# Interface edits in an antibody Fv modelled against an MGS-like domain

The starting design was an antibody Fv whose heavy chain (HC) and light chain (LC) both rested against an MGS-like domain-containing protein from Nostocales. All structures, and all judgments of whether binding rose, fell or held, were computed rather than measured.

Target sequence: MIAQKNIVLIAHESKKLELADFVNQHQEFFSQSLTVAWPSISEVLHQQAGIAISQQIPAATSGGYQTINSLVNSGNILAVIFLRDFLIPQPGQANEEALLRSCNINQVLLATNLPTAEAIVHYIKHLLEHQ

Starting design: VH: QVQLQQSGSELVRPGASVKLSCKASGYTFTDYLMHWVKQRPGQGLEWIGTINTGNGNAYYDEKFKNKATLTVDTSSSTAFMQLSSLTSEDSAVYFCTRTPILTEDYDAAPYWGQGTLVTVSA VL: QAVVTQESALTTSPGETVTLTCRSSTGAVGLVFTANWVQEKPDHFFTGLIGDTINRNPGVPARFSGSLIGHKAALTITGAQTEDESVYFCALQLLSVWVFGGGTKLTVL

Numbering is sequential along each chain, not by an antibody scheme, and residues without an HC or LC prefix belong to the target.

In the starting model, the target's N-terminal M1 lay between the chains, held by CDR-H3 backbone hydrogen bonds and surrounded by side chains including LC W98 and LC F100. CDR-L3 covered a hydrophobic patch comprising I7, F29, L78, I124, L127 and L128. Salt bridges joined LC D52 to K5 and HC K65 to E28. Each variant was made from, and compared with, the best design so far, termed the parent.

## 1. HC L102F and LC L95K

HC L102 lay against Q55, L71 and N76, while LC L95 touched I7, F29, S33, L78 and I124. The predicted interaction with the target suffered greatly, and no reliable pose emerged. Burying a charged lysine among hydrophobic residues was a plausible cause, although the phenylalanine may have contributed.

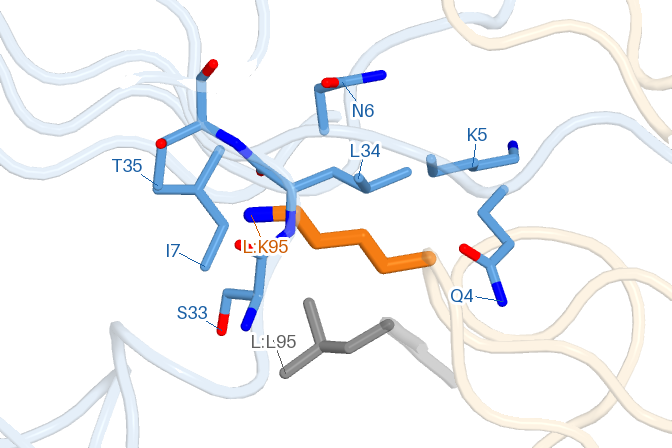
LC L95K laid onto the parent's pose, with the old side chain gray, the new one orange, and target residues including I7, S33 and L34 blue. These views use one predicted model apiece and draw its polar contacts as dashes; only those that persist from model to model count as bonds in the text.

## 2. HC A109L

In CDR-H3, HC A109 touched M1 and shared a backbone hydrogen bond with it. Judged against the parent, the edit conferred diminished predicted binding. The leucine made no stable target contact, and LC L95 lost I124. The larger side chain probably fitted poorly near the junction of the chains.

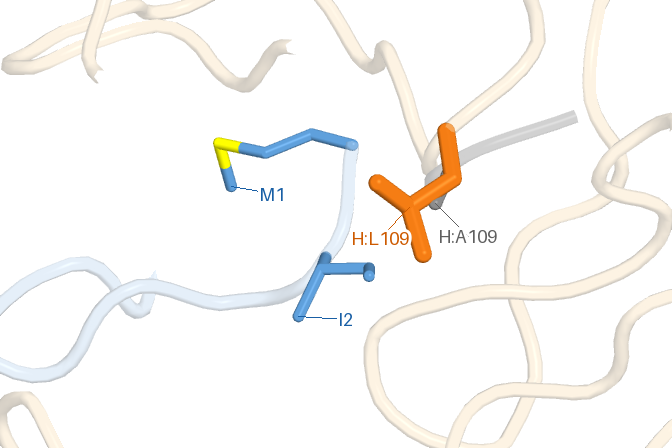
HC A109L with target M1 and I2.

## 3. LC F33P

LC F33, in CDR-L1, rested on the helical residue L127. The edit pushed computed binding downward, and the Fv could not be placed with confidence. Proline removes the aromatic ring and restricts the backbone, either of which could have unsettled the loop.

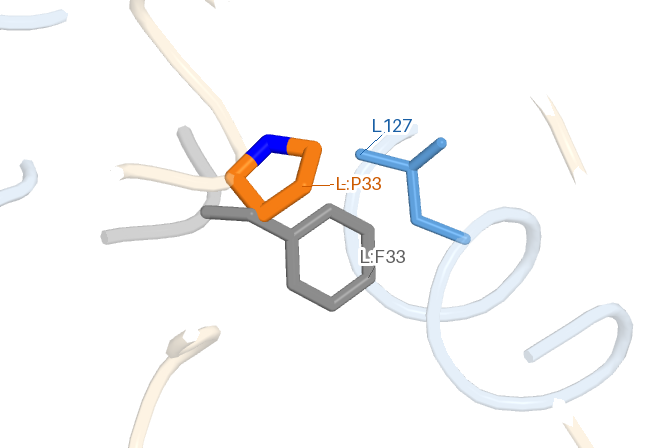
LC F33P with target L127.

## 4. HC A108M

HC A108 also held M1 through packing and a backbone hydrogen bond. The modelled interaction was essentially unaffected, and the parent was retained. The methionine had no lasting target contact and the salt bridge to K5 disappeared, but new contacts, including those of LC T26 with L127, may have compensated.

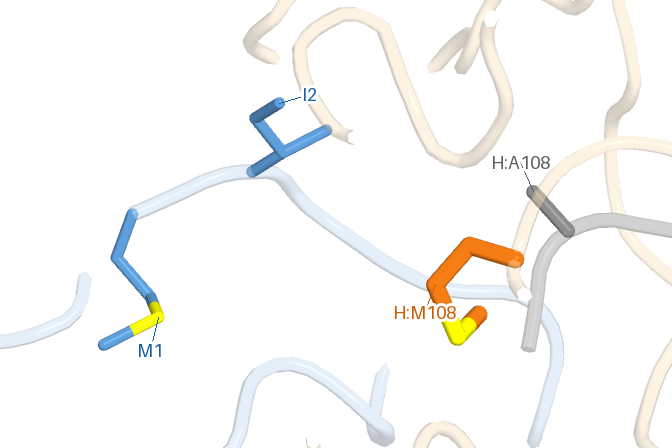
HC A108M with target M1 and I2.

## 5. LC A91S and LC L95F

Within CDR-L3, LC A91 touched M1 and LC L95 occupied the hydrophobic patch. Relative to the parent, the pair conferred greatly diminished predicted binding, with no dependable pose. Phenylalanine may have been too bulky for the patch, or serine too polar beside M1; the two effects could not be separated.

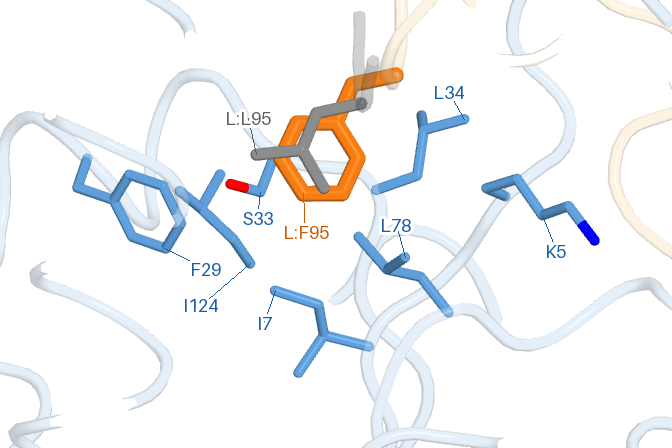
LC L95F with target residues including I7, F29, L78 and I124.

## 6. LC F33Y and LC S96T

LC F33 touched L127, and LC S96 formed hydrogen bonds with Q4 and Q32. These edits moved expected binding in neither direction appreciably and were not kept. The tyrosine hydrogen-bonded to the L127 backbone, while the threonine preserved both serine bonds and reached L34. Losses nearby, including the contact of LC L94 with L78, possibly offset these gains.

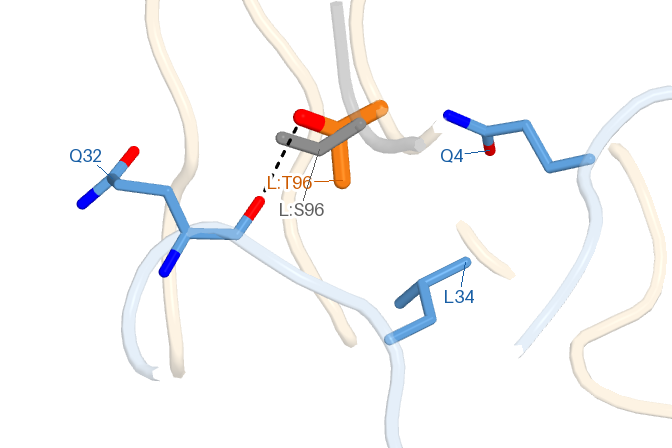
LC S96T with target Q4, Q32 and L34.

## 7. HC T99A and LC L94Y

HC T99 contacted I2, and LC L94 nestled among L78, I124, L127 and L128. The predicted interaction suffered, and the pose became uncertain. A large, partly polar tyrosine may have suited that hydrophobic site poorly, though shortening the side chain beside I2 could also have mattered.

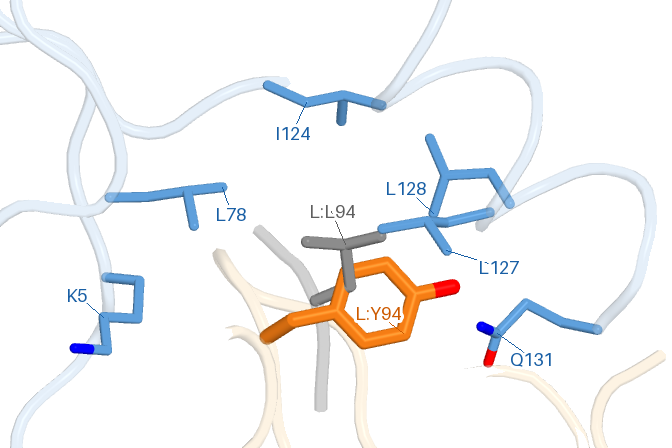
LC L94Y with target residues including L78, I124, L127 and L128.

## 8. HC D31S and HC A109G

HC D31, in CDR-H1, had no persistent target contact, whereas HC A109 held M1. Judged against the parent, the pair conferred greatly improved predicted binding, and this variant became the parent.

Neither new residue steadily touched the target, but the pose shifted. The HC I101 backbone gained a hydrogen bond to N6, HC T103 met A3, and LC T26 bonded to the L127 backbone, while HC Y59 left L34 and S54. Leucine and glycine at HC position 109 had both lost M1 with opposite outcomes, so that loss alone explained neither. Glycine's small size and flexibility may have let CDR-H3 settle differently, although a contribution from HC D31S could not be excluded.

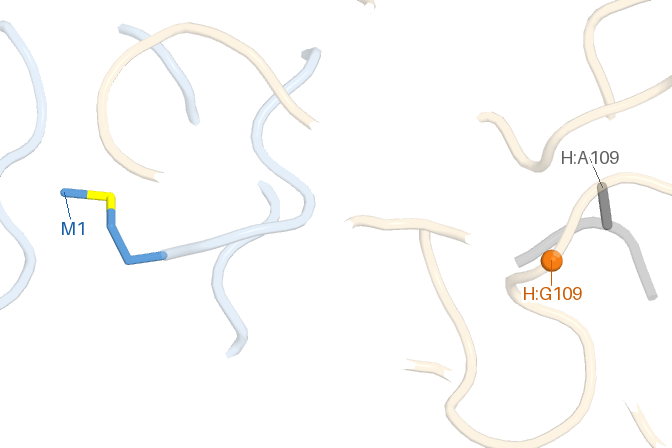
HC A109G with target M1.

## 9. HC Y59E

In the shifted pose, HC Y59 of CDR-H2 lay against S31 and Q32 and hydrogen-bonded to their backbones. The edit pushed computed binding upward and was carried forward into the new parent. Glutamate retained only the packing against Q32, while HC T103 gained M1 and the framework residue LC L68 gained I2. The local contacts did not explain the improvement; removing the ring perhaps allowed a closer fit around the target's N-terminus.

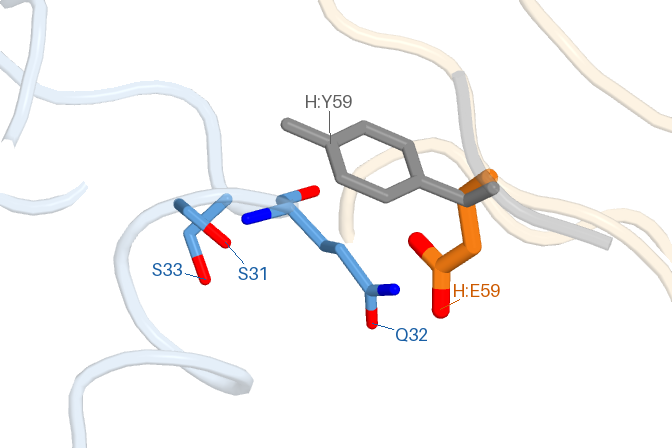
HC Y59E with target S31, Q32 and S33.

## 10. HC E59D and HC L102P

HC E59 touched Q32, and HC L102 still lay against Q55, L71 and N76. The modelled interaction suffered severely. Aspartate kept the Q32 contact, but proline met Q4 and N6 in place of the leucine's partners, and neighbouring HC I101 lost its hydrogen bond to N6. Distortion of CDR-H3 by proline seemed the likelier cause, though neither edit was tested alone.

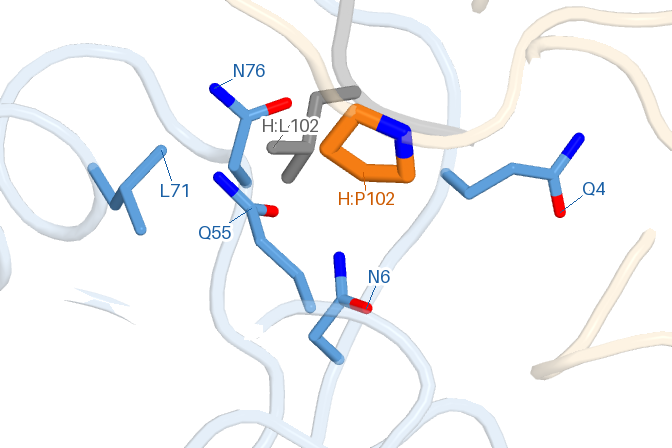
HC L102P with target Q4, N6, Q55, L71 and N76.

## 11. LC T53F

LC T53, in CDR-L2, rested against I2. Compared with the parent, the edit conferred much weaker predicted binding. Phenylalanine found no stable partner, the pose shifted, and the hydrogen bonds from HC N52 to S54 and from HC N55 to A52 were lost. The ring was probably too large for the space beside I2.

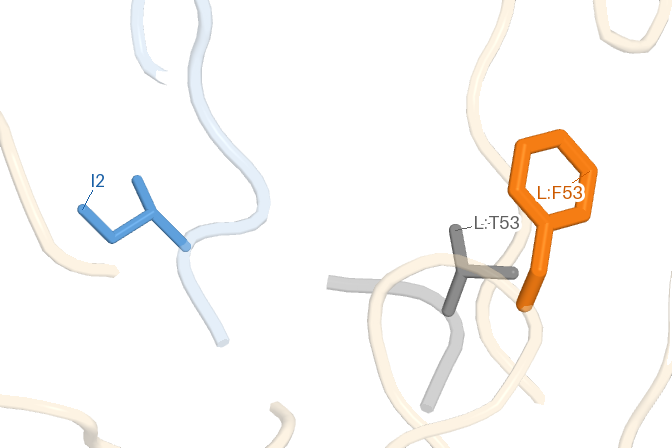
LC T53F with target I2.

## 12. LC V97G

LC V97 contacted L128 in the hydrophobic patch. The edit pushed expected binding sharply downward. The Fv adopted a different pose, in which the glycine only grazed Q4. Valine likely supplied both hydrophobic contact and a restraint on the shape of CDR-L3.

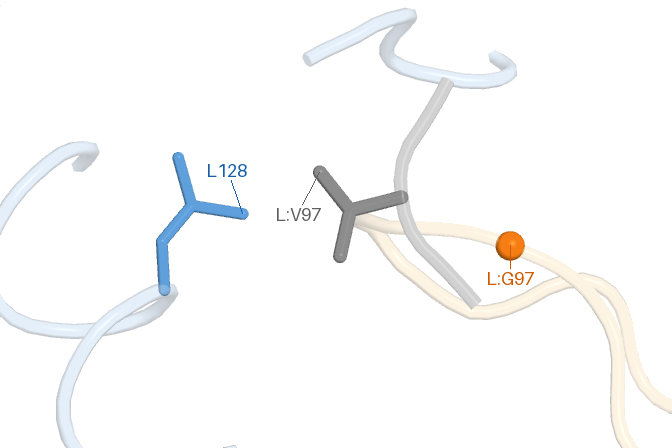
LC V97G with target L128.

## 13. HC L33K and LC V32T

HC L33 touched target L34, while LC V32 lay against L78 and L127. The computed interaction suffered heavily. Both new residues kept those partners and the lysine added a hydrogen bond to Q4, yet HC hydrogen bonds to S54, A52 and N6 disappeared. Placing polar groups against leucines probably carried a desolvation cost, although the share of each edit was unknown.

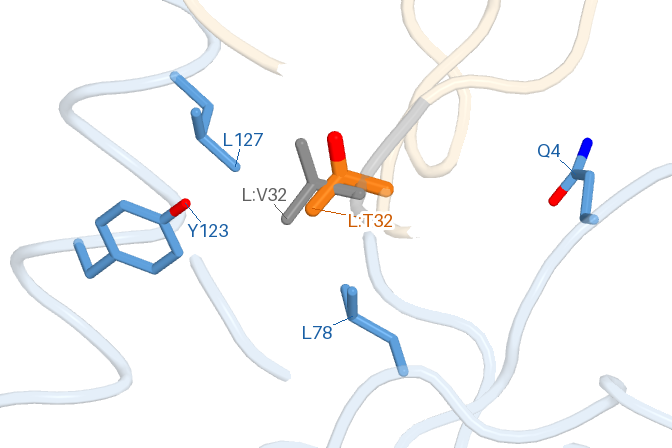
LC V32T with target Q4, L78, Y123 and L127.

## 14. HC P100R and LC L95Y

HC P100 only brushed K5, whereas LC L95 sat among I7, F29, L78 and I124. Judged against the parent, the pair conferred greatly diminished predicted binding, and no trustworthy pose was obtained. Tyrosine may have overfilled the patch, while arginine could have reshaped CDR-H3 or repelled K5.

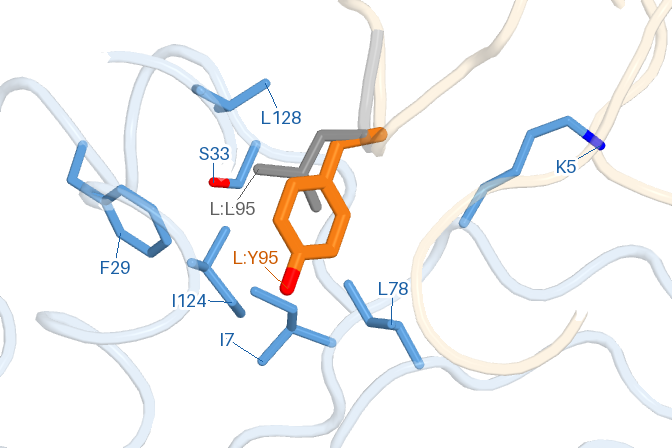
LC L95Y laid onto the parent's pose, with target residues including I7, F29, L78 and I124.

## The resulting design and the target's preferences

The best design was variant 9, which carried HC D31S, HC Y59E and HC A109G with an unchanged LC. Its predicted binding was far better than that of the starting design, and its interface was modelled with confidence.

Final design: VH: QVQLQQSGSELVRPGASVKLSCKASGYTFTSYLMHWVKQRPGQGLEWIGTINTGNGNAEYDEKFKNKATLTVDTSSSTAFMQLSSLTSEDSAVYFCTRTPILTEDYDAGPYWGQGTLVTVSA VL: QAVVTQESALTTSPGETVTLTCRSSTGAVGLVFTANWVQEKPDHFFTGLIGDTINRNPGVPARFSGSLIGHKAALTITGAQTEDESVYFCALQLLSVWVFGGGTKLTVL

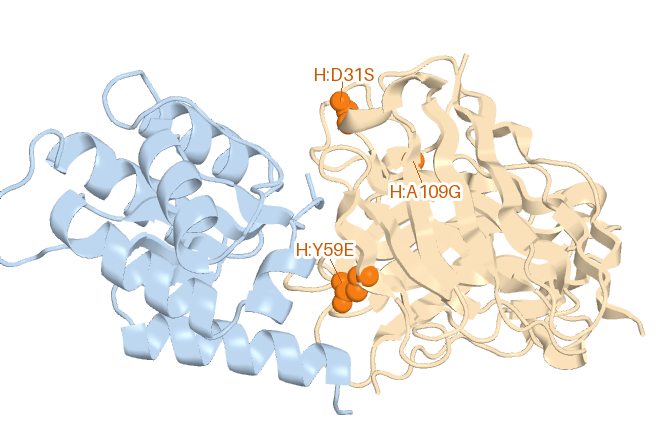
The final complex, with the target pale blue, the binder pale orange, and side chains that differ from the start as orange spheres.

The predictions favored aliphatic side chains on the target's hydrophobic patch: LC L95 against I7, F29, L78 and I124, LC L94 and LC V32 against L78 and L127, and LC V97 against L128. Every variant with a charged, polar, aromatic or glycine replacement at these positions fared worse, although only LC V97G was tested alone. The preferred HC kept leucines at 33 and 102, facing target L34 and L71 respectively, along with hydrogen bonds from HC N52, HC N55 and the HC I101 backbone.

Around the target's N-terminus, the models favored a compact residue at LC 53, beside the salt bridge from LC D52 to K5. They also preferred glycine at HC 109, together with serine at HC 31, and glutamate over tyrosine at HC 59. They argued against bulk at HC 109 or LC 53, against proline at LC 33 and probably HC 102, and against trading hydrophobic side chains for polar ones where the target presented leucines.